# Designing a minibinder for a GNAT family acetyltransferase

The target is a GNAT family acetyltransferase from Alcanivoracaceae, possibly a single domain of it.

Target sequence: MTASFVIESFSRAQHDRSAFDCGVPVLNHYIQRQVSSDIRRNLARCTVAVRAERPTQLAGYYTLSAHSVEADLLPESLSQSPYPSVPAVLIGRLAVCQSCQGQALGVQLVVSALRKSLRLHEELGIQLVVVDPLGEEVVAFYERFGFQEFSGGRLLLSLKTVKRALAE

Starting binder: MKKKKKTANERLEEYFDPLKDKKKKKKHARLFLKQFLKDFDKQVKETGGDRFDTEEVEKLMDKALEIFMKEYEKELKKQ

Modelled complex:
Amino acid sequence: MTASFVIESFSRAQHDRSAFDCGVPVLNHYIQRQVSSDIRRNLARCTVAVRAERPTQLAGYYTLSAHSVEADLLPESLSQSPYPSVPAVLIGRLAVCQSCQGQALGVQLVVSALRKSLRLHEELGIQLVVVDPLGEEVVAFYERFGFQEFSGGRLLLSLKTVKRALAE
Amino acid sequence: MKKKKKTANERLEEYFDPLKDKKKKKKHARLFLKQFLKDFDKQVKETGGDRFDTEEVEKLMDKALEIFMKEYEKELKKQ
Repeated sequence: MTASFVIESFSRAQHDRSAFDCGVPVLNHYIQRQVSSDIRRNLARCTVAVRAERPTQLAGYYTLSAHSVEADLLPESLSQSPYPSVPAVLIGRLAVCQSCQGQALGVQLVVSALRKSLRLHEELGIQLVVVDPLGEEVVAFYERFGFQEFSGGRLLLSLKTVKRALAE
Repeated sequence: MKKKKKTANERLEEYFDPLKDKKKKKKHARLFLKQFLKDFDKQVKETGGDRFDTEEVEKLMDKALEIFMKEYEKELKKQ
């Protein structure tokens, strides 16, 4: 049987985060202990994946936050703003439970984040998606989607690039 | 004879991740993103939301990877 996942907004009333384990303690701690405060304070929004047959059990998550990037930090090919900062969306965290790894869920979560960023782009004037990866292996994962390094290990992807990919 | 088939991730690690030409790497990443994003978007709309089967997503990844590999080999022959 193939696993089925549902991607939806985090709900404290529905989702059980206590046993979530992606193998990275800081990411486990975040979803278990910190994410509700960030949501309440409007610092982040959290999207989760659950198995369809176990809708309370988290399989993965990511967060999105409003962000801005100093124009001076951007590659010249992207630095066309007359303003000192460029509006962005931050994928602050992205994690997949160990038992669900190897099933392309990480790819699905990134695509979900990009689609949501495109919807926001239609309403808020956002140019970039930014990630802060927690290691070199994670950098390689994001580079497969066209993210590129721009400052201090941070990665970006232009939403113009994402829109162009969908139009072709 | 049935041999273990490399996953899409394993093939990306073998062929994509070691690419040193940044311009070509960026180009091929965009081709992969284009194909996968289009196919994934279609599948999500057909299910009425954000529900998906892992096997279906892996098929989409394999399809996008085959397109990438075909274009990559085409580029090598032009050199």

All structures and binding outcomes here are computed predictions, and none has been measured.

## Round 1: Leu37Val and Met61Ile

The binder's Leu37, in helix 2, rests against the target's Val111 and Leu166, while its Met61, in helix 3, touches the target's Val107. Do Leu37Val and Met61Ile hurt or help binding?

They hurt, in the prediction, and the binder has no reliable placement on the target. Both new side chains are still hydrophobic, but they branch close to the backbone and may lack the reach needed. Either could be responsible.

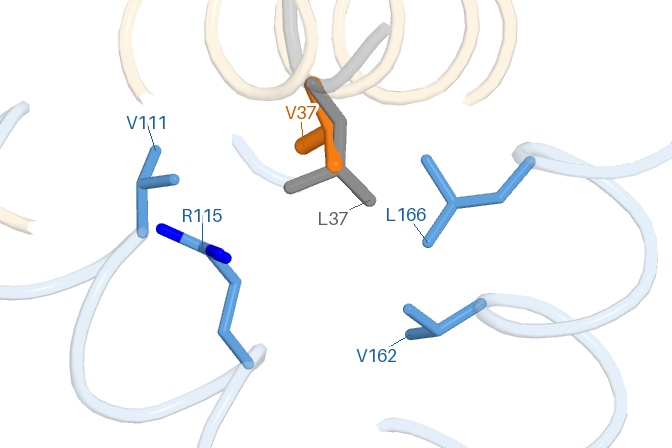
Leu37Val beside target Val111, Arg115, Val162 and Leu166, with the old side chain gray, the new one orange and target residues blue. Throughout, dashed lines are the polar contacts of just the one model drawn; a bond that most other predictions lack is treated as absent in the text.

## Round 2: Phe16Asn and Arg51Glu

Phe16, in binder helix 1, lies against the target's Glu143 and Arg144. Arg51, in the binder's short strand, touches target Val6. Would the binder bind better or worse after Phe16Asn and Arg51Glu?

Worse, the model suggests, with no dependable bound structure. Asparagine gives up a broad nonpolar surface and glutamate reverses a charge, but their effects cannot be separated.

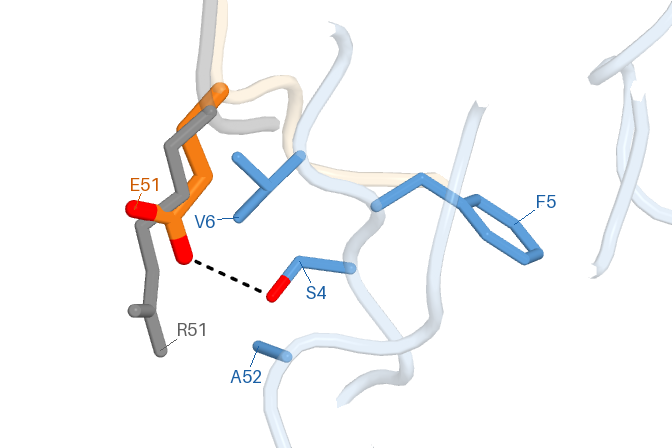
Arg51Glu with target Ser4, Phe5, Val6 and Ala52.

## Round 3: Val57His

Val57, in binder helix 3, nestles against the target's Ala104 and Gln108. What is your call on Val57His: keep, cut or indifferent?

Cut, since predicted binding worsens and the pose becomes uncertain. A larger, polar ring probably fits poorly where a compact hydrophobic side chain meets the target's helix.

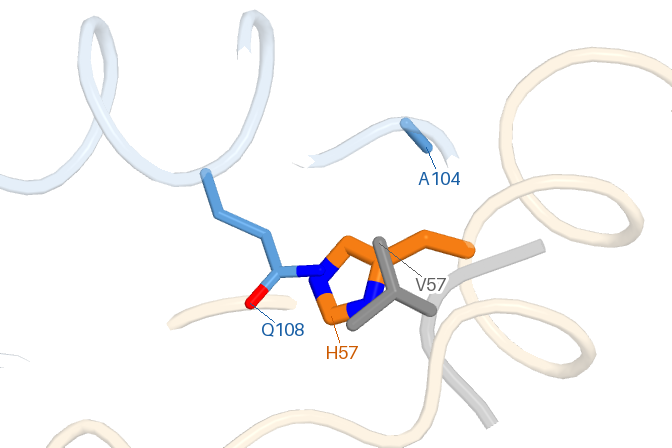
Val57His with target Ala104 and Gln108.

## Round 4: Glu13Asp, Phe16Tyr, Ala29Val and Arg51Glu

The binder's Glu13 forms a salt bridge with target Arg144, and its Phe16 lies against Glu143 and Arg144. Binder Ala29, in helix 2, grazes those two and Gly146, while binder Arg51 touches target Val6. What do Glu13Asp, Phe16Tyr, Ala29Val and Arg51Glu do to affinity?

They lower the predicted affinity and leave no convincing complex. Aspartate has less reach, while tyrosine and valine add bulk near the same stretch of target. Arg51Glu has now appeared in two losing variants, though never alone.

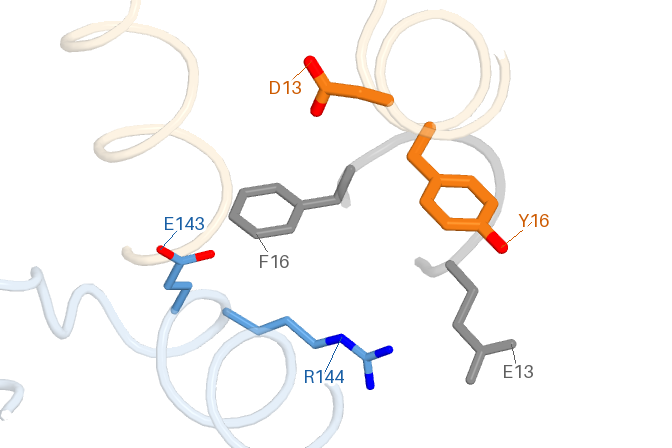
Phe16Tyr and Glu13Asp, overlaid on the earlier design's pose, with target Glu143 and Arg144.

## Round 5: Lys25Glu and Asp53Gly

Lys25, in binder helix 2, pairs with the target's Glu143. Asp53, in the binder's strand, touches target Thr2 and hydrogen-bonds to Ser4. Do Lys25Glu and Asp53Gly help or hurt?

They are predicted to hurt, and the model cannot place the binder with confidence. Glutamate could be repelled by target Glu143, or glycine could make the strand too flexible.

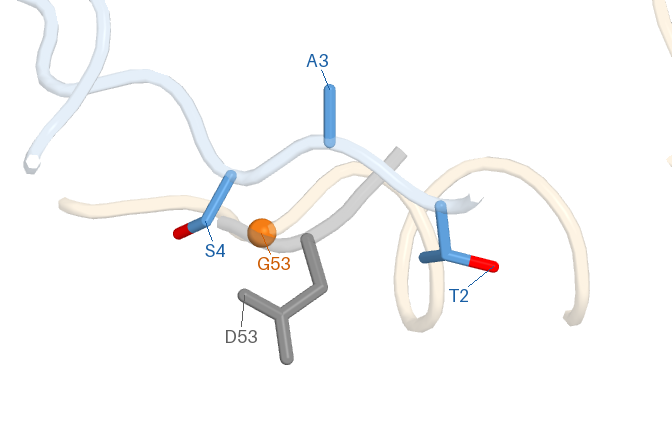
Asp53Gly with target Thr2, Ala3 and Ser4.

## Round 6: Leu37Lys

The binder's Leu37 sits on the target's nonpolar Val111 and Leu166. Would binding be better or worse after Leu37Lys?

Worse, by the prediction, with no trustworthy pose. This mutation stands alone, so position 37 itself matters. Pressing a charged group into a hydrophobic patch probably costs more than lysine's long carbon chain can repay.

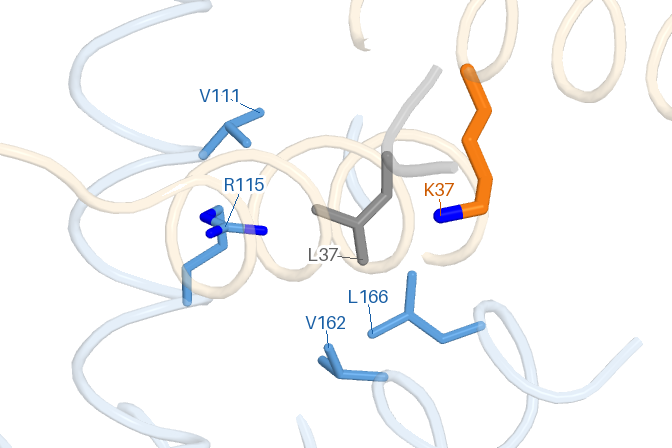
Leu37Lys, overlaid on the earlier design's pose, with target Val111, Arg115, Val162 and Leu166.

## Round 7: Leu37Tyr and Glu55Tyr

Binder Leu37 still covers target Val111 and Leu166. Glu55, near the start of binder helix 3, touches and hydrogen-bonds to target Thr2. Should Leu37Tyr and Glu55Tyr be kept or cut, or do they make no difference?

Cut them, as computed binding weakens and no reliable pose emerges. Variants with a smaller, a charged and an aromatic residue at 37 have all lost, which suggests a site fitted to leucine, although only lysine was tried alone. The starting binder remains the best design so far.

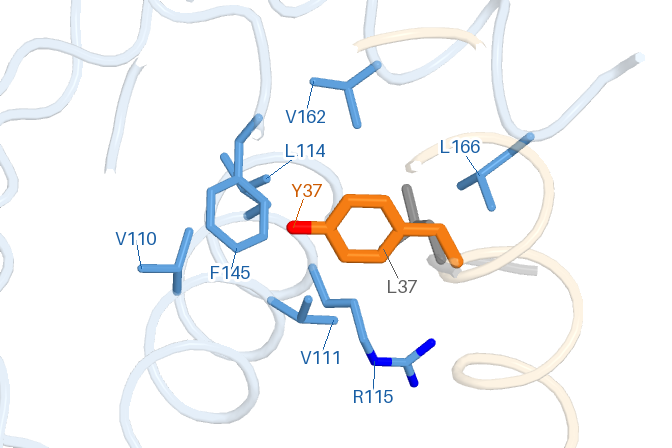
Leu37Tyr, overlaid on the earlier design's pose, with target Val110, Val111, Leu114, Arg115, Phe145, Val162 and Leu166.

## Round 8: Lys34Phe, Phe40Tyr, Asp50Glu and Glu55Lys

In binder helix 2, Lys34 touches target Ala165 and Glu168, and Phe40 touches target Gln108 and Val111. The binder's loop residue Asp50 lies against target Ile7, with a hydrogen bond between their backbones, and its Glu55 bonds to target Thr2. What do Lys34Phe, Phe40Tyr, Asp50Glu and Glu55Lys do to affinity?

They raise the predicted affinity greatly, and all four carry forward. Phe34 covers the target's Thr161, Val162 and Ala165, a largely nonpolar surface that should suit a ring better than a charge. Tyr40 adds a hydrogen bond to target Gln108 and contact with Arg115. The longer Glu50 keeps its hold on target Ile7 and also bonds to Ser112, while Lys55 merely touches target Thr2.

Elsewhere, binder Lys25 loses its salt bridge, and binder Arg30 is no longer near the like-charged target Arg164. No single mutation can claim the gain.

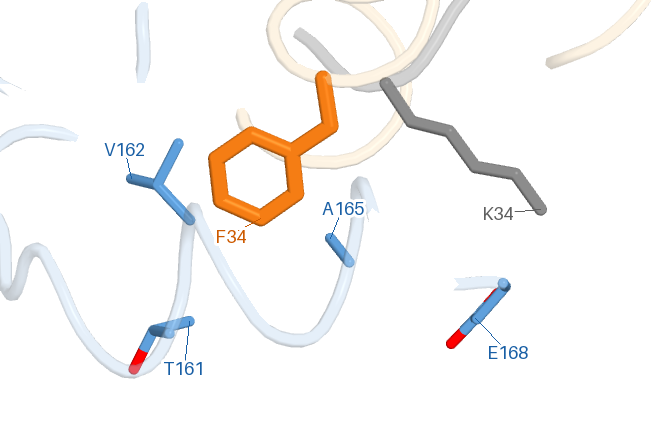
Lys34Phe with target Thr161, Val162, Ala165 and Glu168.

## Round 9: Lys26Arg, Ala29Gly, Tyr40Phe and Glu50Asp

In binder helix 2, Lys26 touches target Gly146 and Gln148, and Ala29 now rests on target Arg144 and Phe145. Binder Tyr40 and Glu50 bond to target Gln108 and Ser112, respectively. Do Lys26Arg, Ala29Gly, Tyr40Phe and Glu50Asp hurt or help?

They hurt predicted binding and are dropped. Arg26 keeps the same partners, and Gly29 only brushes the target. Phe40 and Asp50 lose those two side-chain hydrogen bonds, and Phe40 no longer reaches target Arg115. These losses plausibly contribute, despite a new salt bridge from binder Lys22 to target Glu149.

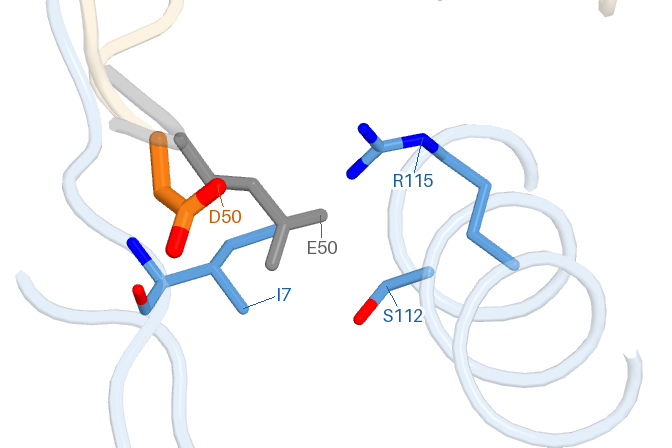
Glu50Asp with target Ile7, Ser112 and Arg115.

## Round 10: Leu33Glu

Leu33, in binder helix 2, presses on the target's Leu114 and Phe145. Would the binder bind better or worse after Leu33Glu?

Far worse, according to the model, which finds no credible pose. Glutamate would bury a negative charge among hydrophobic side chains, probably disrupting the center of the interface.

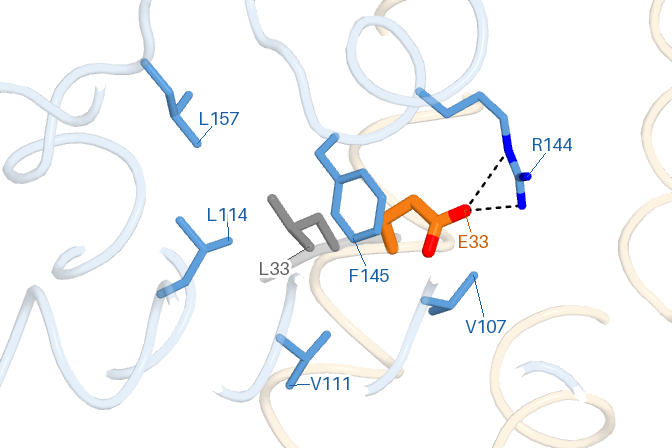
Leu33Glu with target Val107, Val111, Leu114, Arg144, Phe145 and Leu157.

## Round 11: Asp53Ser

The binder's Asp53 touches target Thr2 and hydrogen-bonds to Ser4. Is Asp53Ser one to keep, one to cut or a matter of indifference?

Keep it, because predicted binding improves, making this the best design so far. Serine only skims target Thr2, Ala3 and Ser4, so the contacts do not explain the gain. Aspartate's hydrogen bond appears dispensable, which also cautions against blaming its loss for round 5.

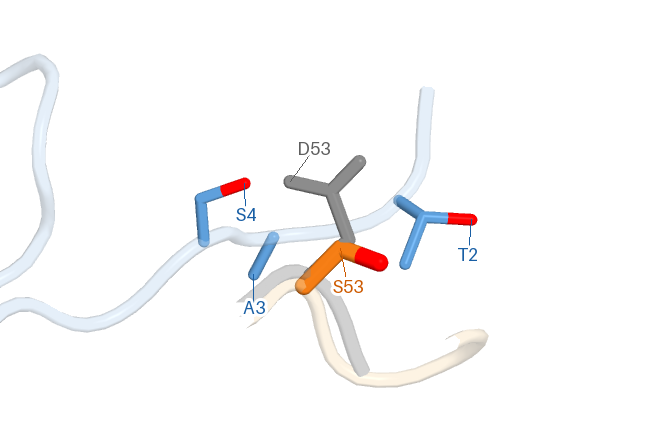
Asp53Ser with target Thr2, Ala3 and Ser4.

## Round 12: Phe36Met and Lys55Pro

Phe36, in binder helix 2, covers the target's Val107 and Val111, while binder Lys55 touches target Thr2. What do Phe36Met and Lys55Pro do to affinity?

They lower the computed affinity sharply, leaving the binder's position uncertain. Flexible methionine may cover the valines less well than a flat ring. Alternatively, proline may constrain the backbone next to binder Thr54, which hydrogen-bonds to target Ala3.

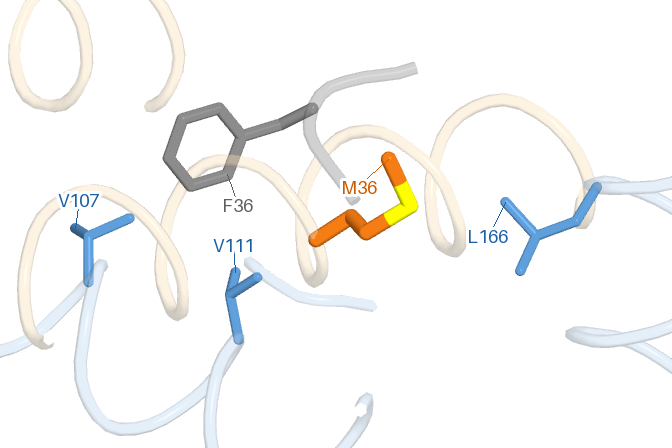
Phe36Met, overlaid on the earlier design's pose, with target Val107, Val111 and Leu166.

## Round 13: Glu13Ser

Glu13, in binder helix 1, lies along target Arg144 and forms a salt bridge with it. Does Glu13Ser hurt or help?

Neither, as predicted binding stays about the same, and the mutation is not adopted. Serine hardly reaches the arginine, so the salt bridge seems to add little. Binder Asp17, which pairs with the same arginine in the starting design, may make it redundant.

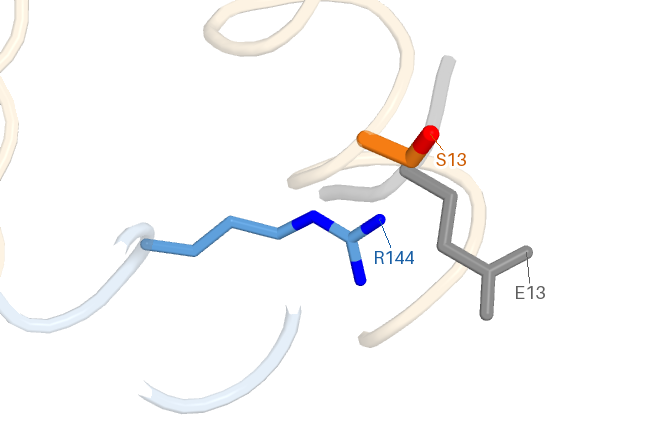
Glu13Ser with target Arg144.

## Round 14: Glu13Ile and Ala29Gly

Binder Glu13 pairs with target Arg144, and binder Ala29 rests on target Arg144 and Phe145. Would binding be better or worse after Glu13Ile and Ala29Gly?

Better, the prediction says, and both carry forward. Ile13 lies against the arginine without a salt bridge, perhaps favoring the nonpolar part of its side chain. Gly29 makes only glancing contact but may allow a closer approach, and binder Lys26 gains contact with target Gly146. Ala29Gly was also part of the loss in round 9, so its own effect is unresolved.

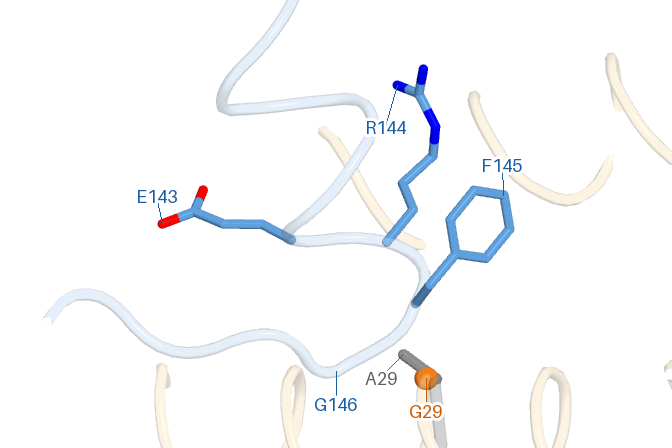
Ala29Gly with target Glu143, Arg144, Phe145 and Gly146.

## Round 15: Leu12Phe and Phe16Met

In binder helix 1, Leu12 touches target Phe145, and Phe16 touches target Arg144. Are Leu12Phe and Phe16Met to be kept, cut or met with indifference?

Kept, since modelled binding improves and the pair joins the best design so far. Phe12 spans both target residues, while Met16 stays against Arg144. A larger ring and a more pliable neighbor may fit this surface better together, but neither was tested alone.

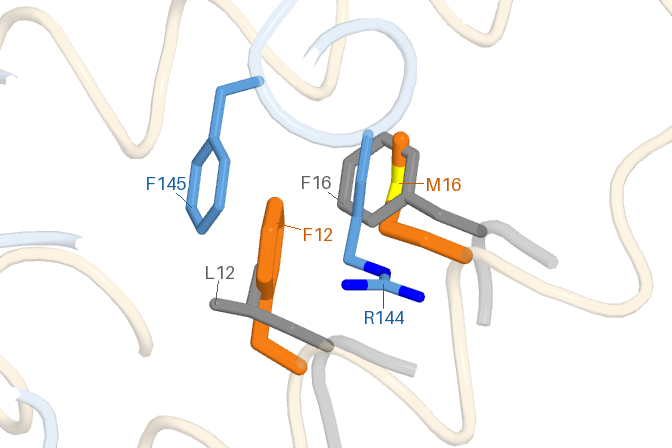
Leu12Phe and Phe16Met with target Arg144 and Phe145.

## Round 16: Asp17Gln, Phe34Asn, Lys38Ala and Glu50Asp

Binder Asp17, in helix 1, forms a salt bridge with target Arg144, and binder Phe34 covers target Leu157, Thr161, Val162 and Ala165. Lys38, in binder helix 2, touches target Leu166 and bonds to the backbone of Glu168. Binder Glu50 holds target Ile7 and Ser112. What do Asp17Gln, Phe34Asn, Lys38Ala and Glu50Asp do to affinity?

They lower the predicted affinity greatly, and no dependable complex remains. Losing the ring at 34 is a plausible cause, but the other mutations threaten a salt bridge and two hydrogen bonds, so the blame cannot be assigned.

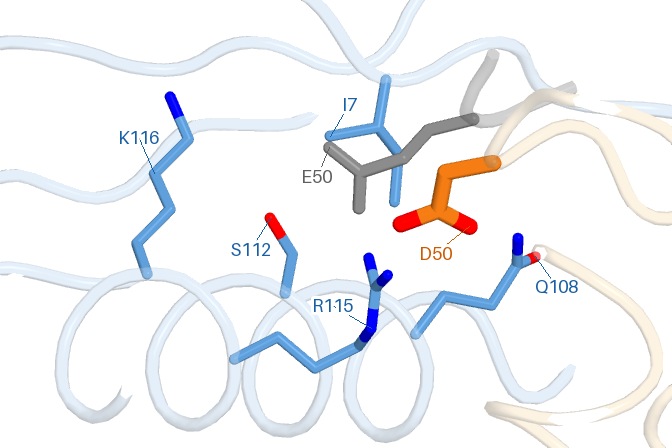
Glu50Asp with target Ile7, Gln108, Ser112, Arg115 and Lys116.

## Round 17: Arg30Tyr

Arg30, in binder helix 2, now lies against target Gly146 and Leu157 and hydrogen-bonds to the glycine's backbone. Does Arg30Tyr hurt or help?

It hurts predicted binding badly, and the pose is no longer reliable. A rigid ring probably cannot follow arginine's flexible path along the surface to make the same backbone bond.

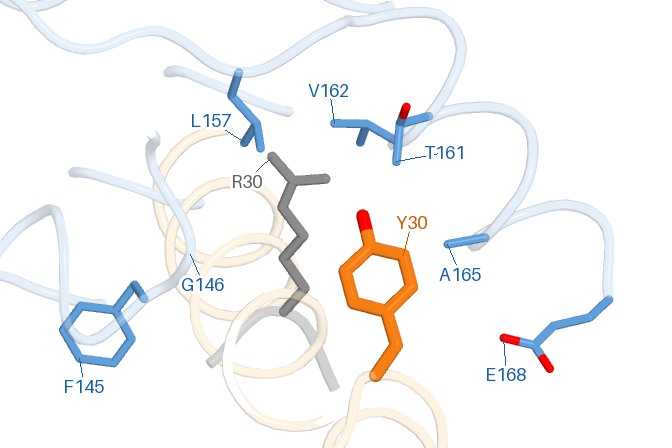
Arg30Tyr, overlaid on the earlier design's pose, with target Phe145, Gly146, Leu157, Thr161, Val162, Ala165 and Glu168.

## The final design and what the target wants

The best design overall comes from round 15. It has a confidently modelled interface and is predicted to bind far better than the start. It carries Leu12Phe, Glu13Ile, Phe16Met, Ala29Gly, Lys34Phe, Phe40Tyr, Asp50Glu, Asp53Ser and Glu55Lys.

Final binder: MKKKKKTANERFIEYMDPLKDKKKKKKHGRLFLFQFLKDYDKQVKETGGERFSTKEVEKLMDKALEIFMKEYEKELKKQ

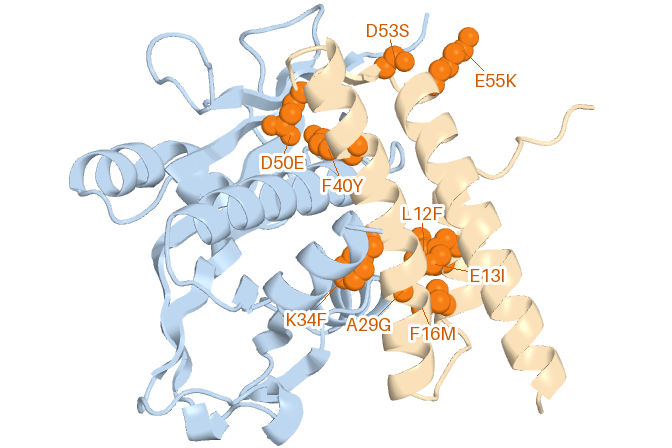
The whole final complex, with the target pale blue, the binder pale orange and side chains that differ from the start as orange spheres.

The predictions favor a hydrophobic face on binder helix 2, with leucine at 33 and 37 and phenylalanine at 34 and 36. These cover the target's Val107, Val111, Leu114, Phe145, Leu157, Val162 and Leu166. Around target Arg144 and Phe145, they favor nonpolar binder residues at 12, 13 and 16, with Asp17 retaining a salt bridge.

At the rim, they favor binder Arg30 reaching the backbone of target Gly146, Tyr40 and Asp41 beside target Arg115, and Glu50 reaching target Ser112. Binder Glu50, Phe52 and Thr54 pair through their backbones with target Ile7, Phe5 and Ala3, and serine is preferred to aspartate at binder position 53.

The clearest things to avoid in the binder are a charge at 33 or 37, histidine at 57 and tyrosine at 30, each predicted to weaken binding on its own. Most other side-chain preferences come from combined mutations and are less certain.